Interviewer: A lysine on a strand stands out among the many glutamates of this site. It belongs to a DUF3006 domain-containing protein from Bacillales, and the binder is an antibody Fv.

The target sequence is: MIRTGKYTVESIENDQVKLLSKEDETIAELLPVESFSFEIKEGDIVSVESNGSESGFEITLLETETNEMKSKVGDLLEKLKNKK

The starting design is: VH: EVQLQESGPSLVKPSQTLSLTCSVTGDSITRQSWSWIRKFPGNKLEYMGYINYYAETYYHPSLKSRISITRDTSKNQYYLQLNSVTTEDTATYYCASENRYVWGAGTTVTVSS VL: DIVLTQSPATLSVTPGDSVSLSCRASQSVNHLLHWYQQKSHESPRLLIKYAKTLQSGIPSRFSGSGSGTDFTLSINSVETEDFGMYFCQQDRLALWTFGGGTKLEIK

Modelled complex:
């Protein structure tokens, strides 16, 4: 059973999504693409919540956190270009 | 198609820092996670660590005190630094795509006085 | 660490034979186990991902099976280009570990 927590989408291939736990960097999970109710992209940060049943969990895109991380990478690139 | 190529010295003296470069073509290094793996004499493989999409790193606990993985997005390269090497660090070093399981050709590094 | 134990260490066969290579994990890796071929002086080549997904460009004589702790790579009717080293790899934990390998050699 997948543990409640935050995950980074590591890869999407062959209708399988590999998630890497942000809280325990040593754990990867593999879920079918159908587990996601939204368009999933590599690098996305998602939240997994158990709903208290063995058959159920909710996965949501942490859009703000994903965009903040992407913005940090973009800002570093712009700083490097401008300093050169 | 992603391609990876290692480069760096083939001989390093004990107590020095081993520095290797992985040059990536076929994709931007900001779009994947990238790792370093080494193969010792006797064919044992050891995963050393990775750098992810957001430049966050994870290192093998036995190496954590002396390893550094970094990247330069403008050059599409990422790097391994291994401090305070000993003869036990003699190995073939591979860079690899964490997401696609694609490996570079490998570069053999000998640590010897 | 998850220890991967491969057997046999060496497998001597004649082209046309069918073979099975074993990889056993010290704890469950679910389906997060992968098989590689590595020939001398070449980079490892991914054959099977997620226990049984044959990769593009890999001949259909290769197949993978198993889940949890016991995994098998099968080669149906070995061809001369198949000789080389085969190893398994898990990434159920972010710290990848590798099997010790099985050398497939001509009899």
């Amino acid at each position: 059973m997948i543990r409640t927590g935050k995950y980074t989408v590591e890869s999407i291939e062959n209708d399988q999504v590999k998630l890497l736990s942000k809280e325990d960097e040593t754990i990867a999970e593999l879920l079918p693409v159908e587990s996601f109710s939204f368009e999933i992209k590599e690098g996305d940060i998602v939240s997994v919540e158990s709903n208290g049943s063995e058959s159920g969990f909710e996965i949501t895109l942490l859009e703000t956190e994903t965009n903040e991380m992407k913005s940090k990478v973009g800002d570093l690139l712009e700083k490097l270009k401008n300093k050169k | 198609e992603v391609q990876l190529q290692e480069s760096g010295p083939s001989l390093v003296k004990p107590s020095q820092t081993l520095s290797l470069t992985c040059s990536v073509t076929g994709d931007s290094i900001t779009r994947q996670s990238w790792s370093w793996i080494r193969k010792f004499p006797g064919n044992k493989l050891e995963y050393m660590g990775y750098i992810n999409y957001y430049a966050e790193t994870y290192y093998h606990p036995s190496l954590k005190s002396r390893i550094s993985i970094t990247r330069d997005t403008s050059k599409n390269q990422y790097y391994l630094q291994l401090n305070s090497v000993t003869t036990e660090d003699t190995a073939t070093y591979y860079c690899a795509s964490e997401n696609r399981y694609v490996w570079g050709a490998g570069t053999t590094v000998t640590v010897s006085s | 660490d998850i220890v991967l134990t491969q057997s046999p260490a060496t497998l001597s066969v004649t082209p046309g034979d069918s073979v099975s290579l074993s990889c056993r994990a010290s704890q469950s890796v679910n389906h997060l186990l992968h098989w590689y071929q590595q020939k001398s002086h070449e980079s490892p080549r991914l054959l099977i991902k997620y226990a049984k997904t044959l990769q593009s460009g890999i001949p259909s004589r290769f197949s993978g099976s198993g889940s949890g702790t016991d995994f098998t790579l099968s080669i149906n009717s070995v061809e001369t280009e198949d000789f080389g080293m085969y190893f398994c790899q898990q990434d159920r934990l972010a710290l990848w570990t590798f099997g010790g390998g099985t050398k497939l050699e001509i009899k």

How do they meet?

Designer: That lysine, K18, pairs with L:D91. H: and L: mark the binder's heavy and light chains, each numbered sequentially, and target residues have no prefix. Heavy-chain loops reach E10, E42, G43 and the helical M69 and K70, while light-chain loops follow the strand from T26 to L30. All structures and changes in binding here are computed predictions, not measurements. Each candidate is compared with the parent sequence, the best design so far.

Interviewer: What happens with L:L32→F and L:R92→E?

Designer: Predicted affinity is lower. In the parent sequence, L:L32 rests against A28 and L30, while L:R92 hydrogen-bonds to the A28 backbone and pairs with E29. The candidate has no reliable placement, but putting a glutamate beside E29 plausibly turns attraction into repulsion.

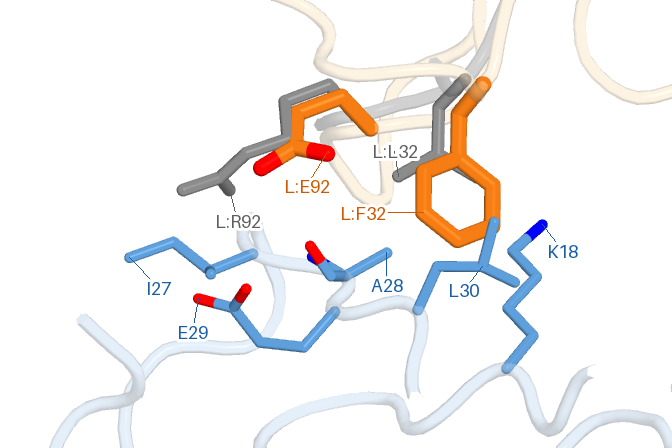
L:R92→E and L:L32→F are overlaid on the parent pose near A28, E29 and L30, with old side chains gray, new ones orange and target residues blue. These views use one predicted model apiece and draw its polar contacts as dashes; some don't hold up in repeat predictions, and the text doesn't count them.

Interviewer: And H:Y50→F with H:T57→K, in CDR-H2?

Designer: Predicted affinity is about the same, so the parent sequence stays. Without the hydroxyl, H:F50 settles against L20, which tyrosine only grazes. H:K57 loses threonine's faint contact with E25 and finds no stable partner.

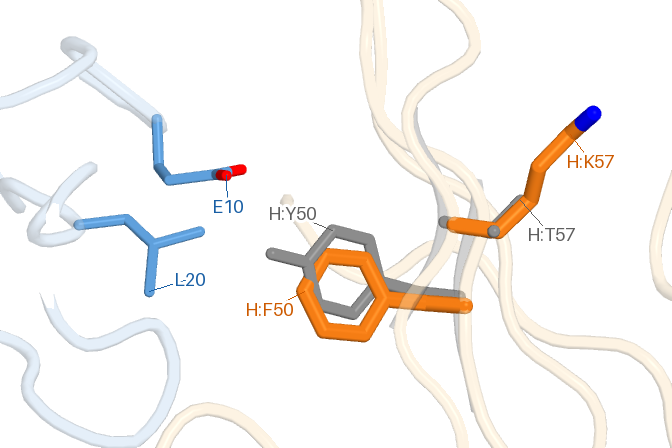
H:Y50→F and H:T57→K are shown with E10 and L20.

Interviewer: How about H:Y58→G and L:L93→S?

Designer: This candidate scores roughly level and is not kept. The smaller residues give up most of their packing around E25 and T26, and the H:R100 salt bridge to E42 disappears. New contacts from H:Y50 and H:K64 to E25 may compensate.

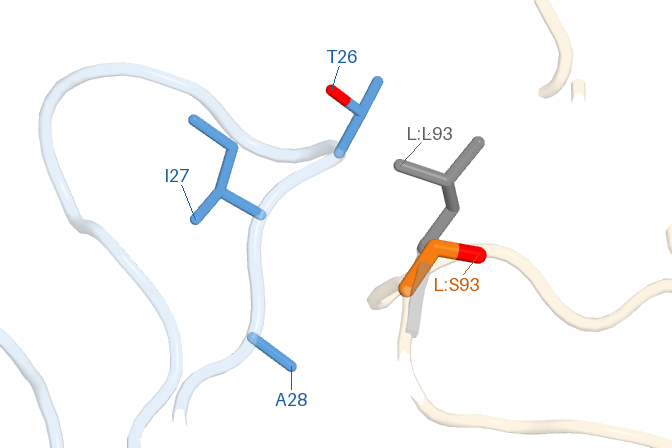
L:L93→S is shown beside T26, I27 and A28.

Interviewer: What do H:R31→S, H:N52→D and L:L32→Y do?

Designer: They lower predicted affinity. Neither heavy-chain position has a lasting target contact beforehand, whereas L:L32 lies on A28 and L30. A hydroxyl might suit that nonpolar patch poorly, or the more negative binder might suit the acidic site less. With no dependable pose, both remain guesses.

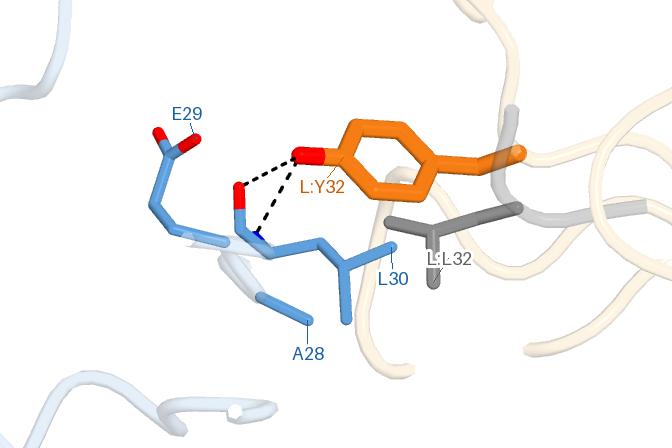
L:L32→Y is shown with A28, E29 and L30.

Interviewer: Suppose we combine H:S33→F and L:L32→F?

Designer: Predicted affinity is higher, and both replacements enter the parent sequence. In CDR-H1, H:F33 trades serine's hydrogen bond to E10 for packing against E10 and L20. In CDR-L1, L:F32 keeps A28 and L30 and also reaches K18 and E29. Broad rings probably cover these strands better, though neither can be credited alone. This also makes L:R92→E the likelier culprit in the first candidate.

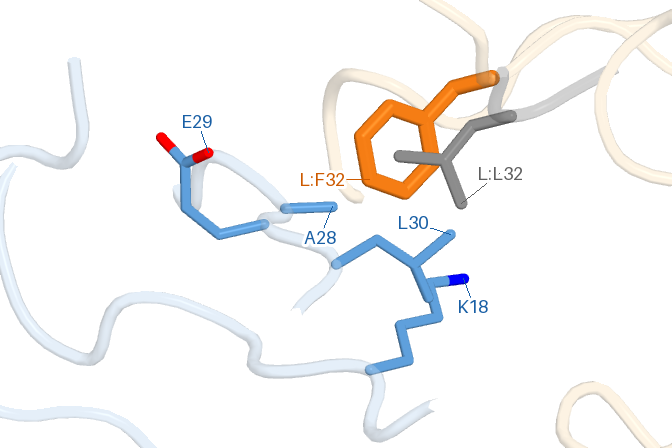
L:L32→F is shown among K18, A28, E29 and L30.

Interviewer: What about H:F33→W with H:Y50→R?

Designer: That scores far below the parent sequence. H:F33 sits on E10 and L20, and H:Y50 brushes L20 and T26. The new arrangement is uncertain, but tryptophan may be too bulky, or arginine may bring a charge too near the hydrophobic L20.

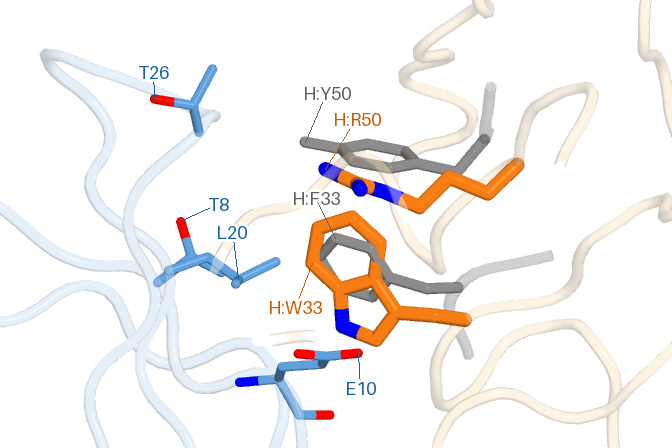
H:F33→W and H:Y50→R are shown with T8, E10, L20 and T26.

Interviewer: And H:F33→H, L:F32→V and L:R92→I?

Designer: Predicted affinity is much lower. Both phenylalanines go, along with the arginine that pairs with E29. No trustworthy pose emerges, so I can only infer that a more polar ring, a smaller side chain and a missing charge together weaken the fit.

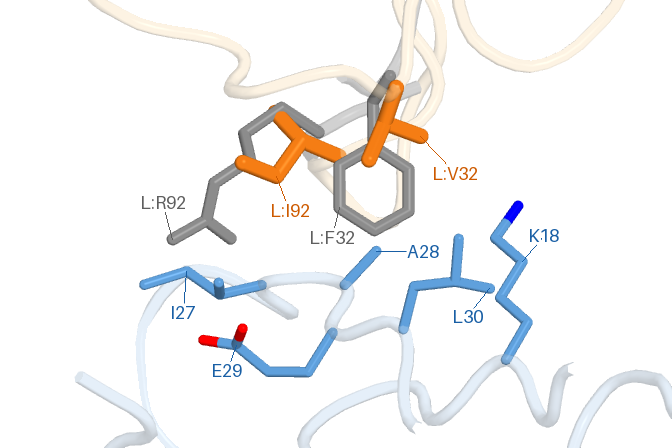
L:R92→I and L:F32→V are overlaid on the parent pose near K18, A28, E29 and L30.

Interviewer: Where do H:R31→K, L:Y50→T and L:A94→V land?

Designer: Far below the parent sequence. H:R31 hardly reaches E42, and lysine preserves its charge, so I suspect the other replacements, although the complex is unresolved. Threonine may fall short of L30, where L:Y50 rests. Branched valine may crowd the spot where L:A94 and T26 form a backbone hydrogen bond.

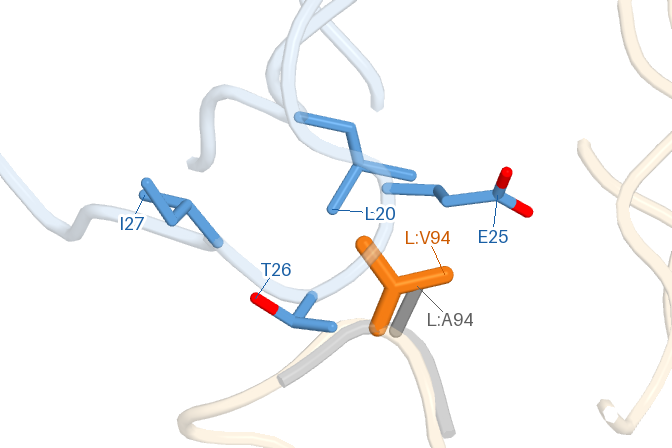
L:A94→V is shown with L20, E25, T26 and I27.

Interviewer: What follows from H:Y53→F, H:Y54→L and L:D91→R?

Designer: Much lower predicted affinity. The tyrosines hydrogen-bond to the backbones of E10 and G43, respectively, and neither new side chain can make such a bond. Arginine also puts a positive charge where aspartate pairs with K18. Any of these could matter, and there is no credible pose to separate them.

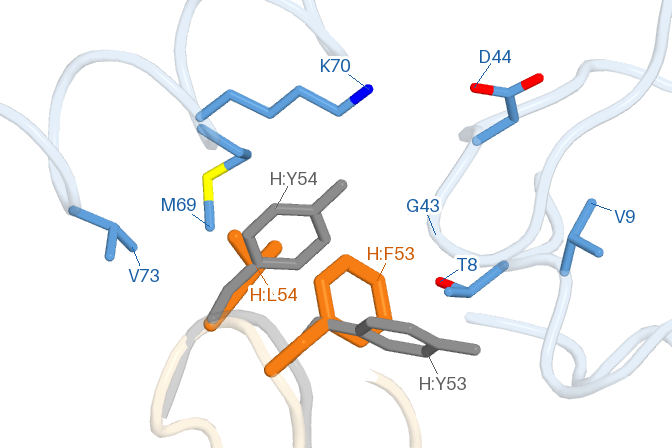
H:Y53→F and H:Y54→L are overlaid on the parent pose near G43, M69 and K70.

Interviewer: How do H:Y54→N, L:F32→L and L:L93→K fare?

Designer: They score far below the parent sequence. There, H:Y54 covers G43, M69 and K70, L:F32 spans K18 and A28 to L30, and L:L93 leans on I27. Removing two rings probably costs packing, though the new contacts cannot be established.

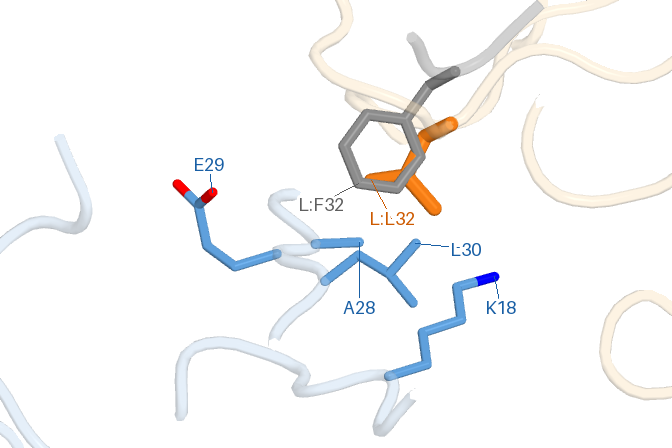
L:F32→L is shown with K18, A28, E29 and L30.

Interviewer: What about H:N99→D, H:R100→D and L:D91→E?

Designer: Predicted affinity is far lower. H:N99 bonds to the E10 backbone and H:R100 pairs with E42, so aspartates in this part of CDR-H3 would face acidic residues. Repulsion is a reasonable inference, even without a settled pose. L:E91 keeps its charge, but its extra length may fit K18 less well.

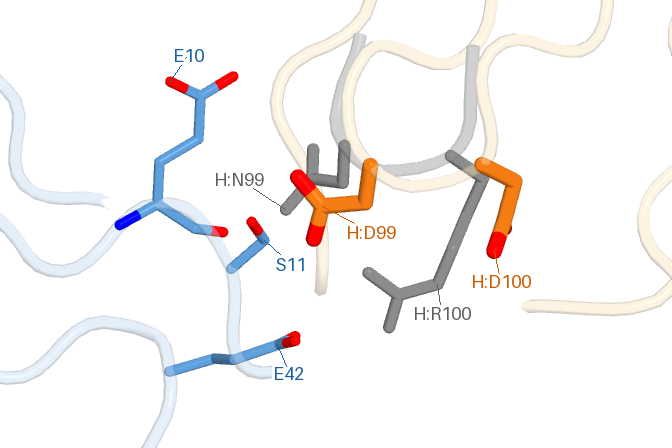
H:N99→D and H:R100→D are overlaid on the parent pose near E10, S11 and E42.

Interviewer: And H:Y58→L, H:Y101→R and L:K49→F?

Designer: This candidate scores above the parent sequence and takes its place. E13 changes partners: H:R101 forms a salt bridge with it, whereas the old tyrosine only skims K18. The framework residue L:F49 gives up lysine's bridge to E13 and lightly touches E13 and N14. H:L58 stays marginal at T26, and H:N99 gains packing on S11. Arginine may be better placed for E13, but its effect is not isolated.

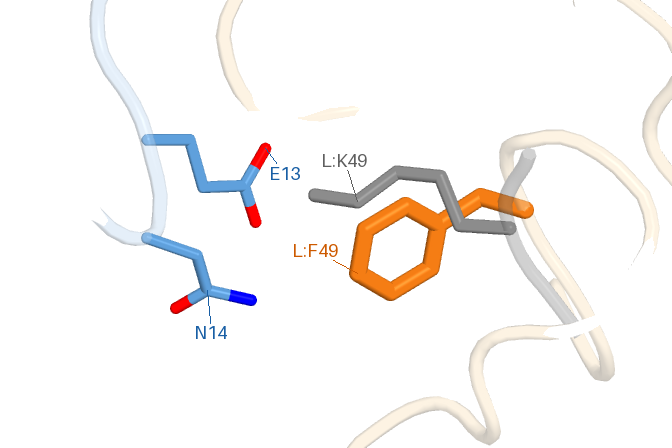
L:K49→F is shown beside E13 and N14.

Interviewer: What comes of H:R100→E, H:R101→Y and L:D91→S?

Designer: Predicted affinity is much lower. The replaced residues make salt bridges to E42, E13 and K18, respectively, and none of the newcomers can preserve them. The candidate cannot be placed reliably, but lost charge pairing is the likely explanation.

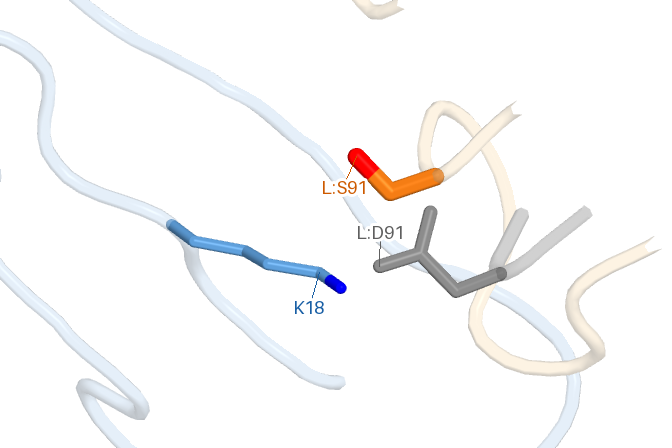
L:D91→S is shown with K18.

Interviewer: How about L:Y50→L with L:D91→L?

Designer: The pair scores far below the parent sequence. Leucine cannot stand in for aspartate's charge beside K18, and it may cover L30 less well than tyrosine does. That reasoning rests on the old contacts, since the new geometry is unclear.

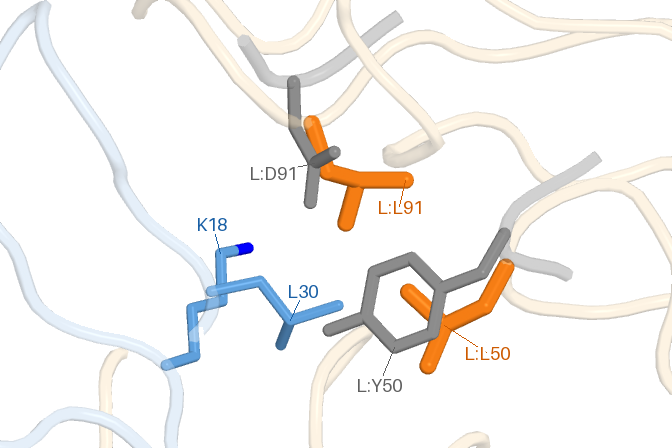
L:D91→L and L:Y50→L are shown with K18 and L30.

Interviewer: What do H:R31→N and L:L93→R give?

Designer: Higher predicted affinity, so both carry forward. L:R93 keeps the packing on I27 and adds a salt bridge to E25, which suits a long side chain with a charged tip. H:N31 remains at the fringe of E42, and H:Y54 picks up V73. The contacts point toward L:R93, without proving it responsible.

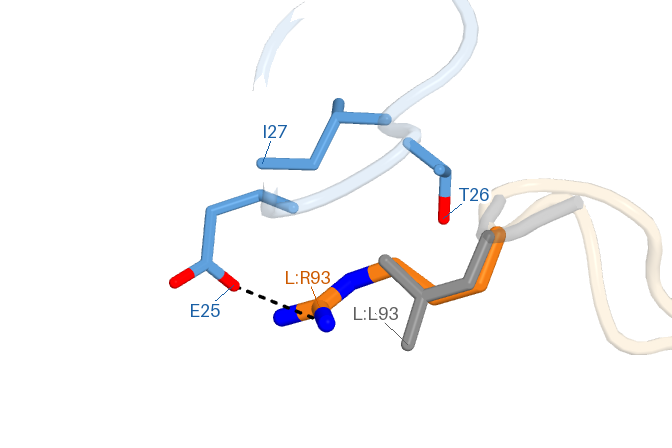
L:L93→R is shown with E25, T26 and I27.

Interviewer: And H:Y53→I with L:Y50→D?

Designer: That candidate scores far below the parent sequence. H:Y53 lies against T8, E42 and G43 and bonds to the E10 backbone, a combination isoleucine is unlikely to reproduce. Aspartate would offer L30 a charge in place of a ring. Both explanations are tentative because no convincing pose results.

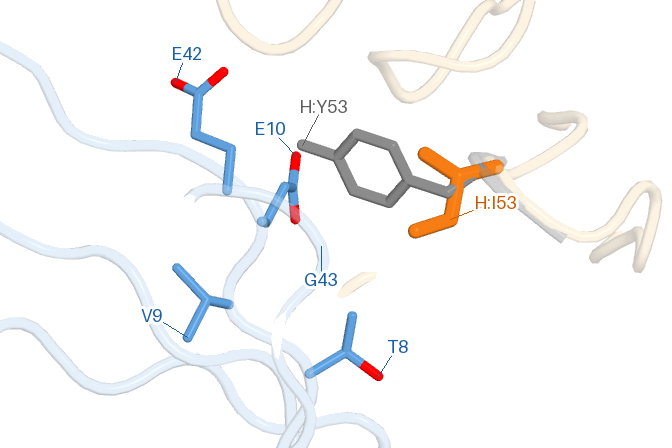
H:Y53→I is overlaid on the parent pose near T8, E10, E42 and G43.

Interviewer: What happens with H:L58→G, H:E98→Q and L:N30→K?

Designer: Predicted affinity is higher, and this becomes the parent sequence. H:Q98 hydrogen-bonds to E10, where glutamate puts like charges together. L:K30 makes a salt bridge to E29 from a previously idle position, while H:G58 loses only a glancing contact with T26. Better charge matching plausibly outweighs the costs, which include losing the bridge from H:E56 to K22 and bringing L:D91 near E10.

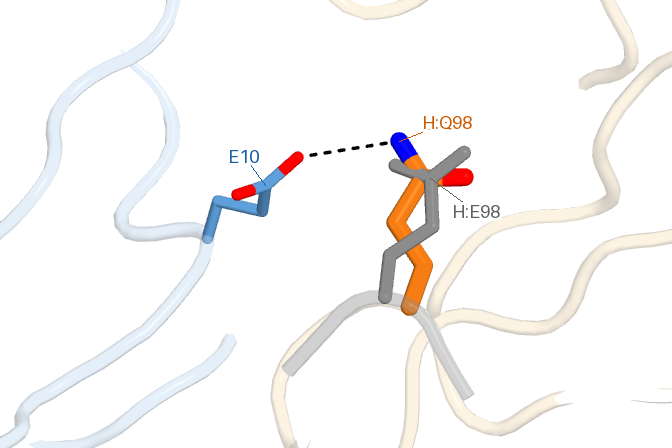
H:E98→Q is shown beside E10.

Interviewer: How do H:Y53→S, H:Y54→H and L:F32→I fare?

Designer: Predicted affinity is far lower. H:S53 loses E10, E42 and G43 and merely grazes M69. H:H54 retains I45 and M69 but loses T8, K70 and the G43 backbone bond. L:I32 covers only A28 and L30, and the H:Q98 bond to E10 also goes. The smaller side chains seem unable to span the same surface.

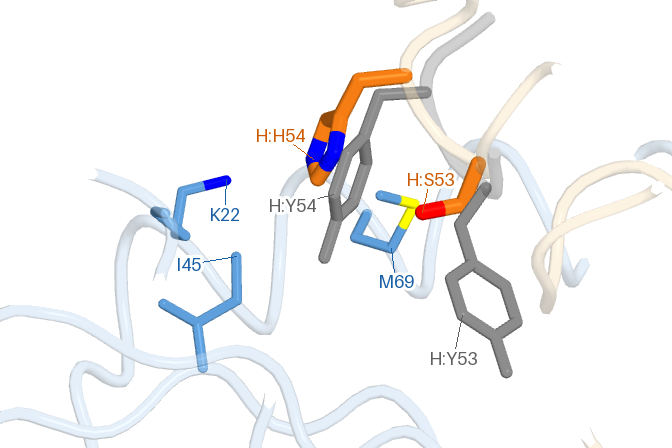
H:Y54→H and H:Y53→S are shown near K22, I45 and M69, with the old binder overlaid on the new pose.

Interviewer: Which design is best overall?

Designer: The parent sequence as it now stands, which scores far above the start and has a confidently predicted interface. It carries H:R31→N, H:S33→F, H:Y58→G, H:E98→Q, H:Y101→R, L:N30→K, L:L32→F, L:K49→F and L:L93→R.

Its sequence is: VH: EVQLQESGPSLVKPSQTLSLTCSVTGDSITNQFWSWIRKFPGNKLEYMGYINYYAETGYHPSLKSRISITRDTSKNQYYLQLNSVTTEDTATYYCASQNRRVWGAGTTVTVSS VL: DIVLTQSPATLSVTPGDSVSLSCRASQSVKHFLHWYQQKSHESPRLLIFYAKTLQSGIPSRFSGSGSGTDFTLSINSVETEDFGMYFCQQDRRALWTFGGGTKLEIK

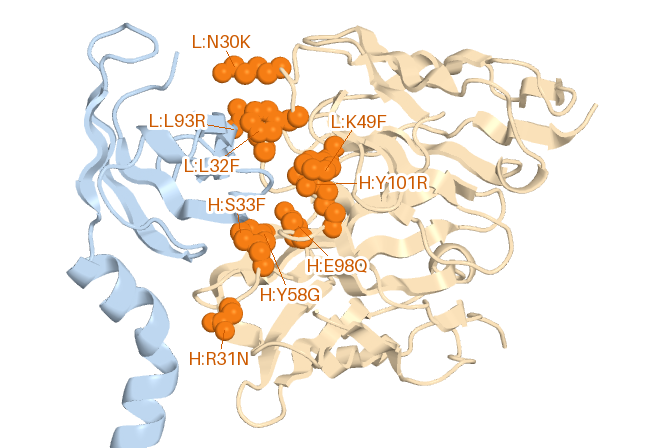
The whole complex shows the target in pale blue, the binder in pale orange and side chains changed from the start as orange spheres.

Interviewer: So what does this target want from a binder?

Designer: The predictions favor aromatic packing combined with matched charges, though replacements always come in groups, so individual roles are inferred. The preferred rings are H:F33 on E10 and L20, L:F32 across K18 and A28 to L30, and L:Y50 on L30. H:Y53 and H:Y54 supply both packing and hydrogen bonds to the target backbone.

They also favor positive side chains toward the acidic residues: H:R100 at E42, H:R101 at E13, and L:K30 and L:R92 at E29. L:R93 ends up bonding to the backbones of D24 and E25. Neutral amides suit H:Q98 and H:N99 near E10 and S11, small L:A94 fits against T26, and K18 calls for the aspartate L:D91. Heavy-chain position 58 tolerates shrinking.

What they disfavor is adding acids opposite the glutamates, disturbing the K18 pair, or swapping those rings for smaller side chains. Bigger is not automatically better either, since the candidates with H:W33 or L:Y32 also have lower predicted affinity.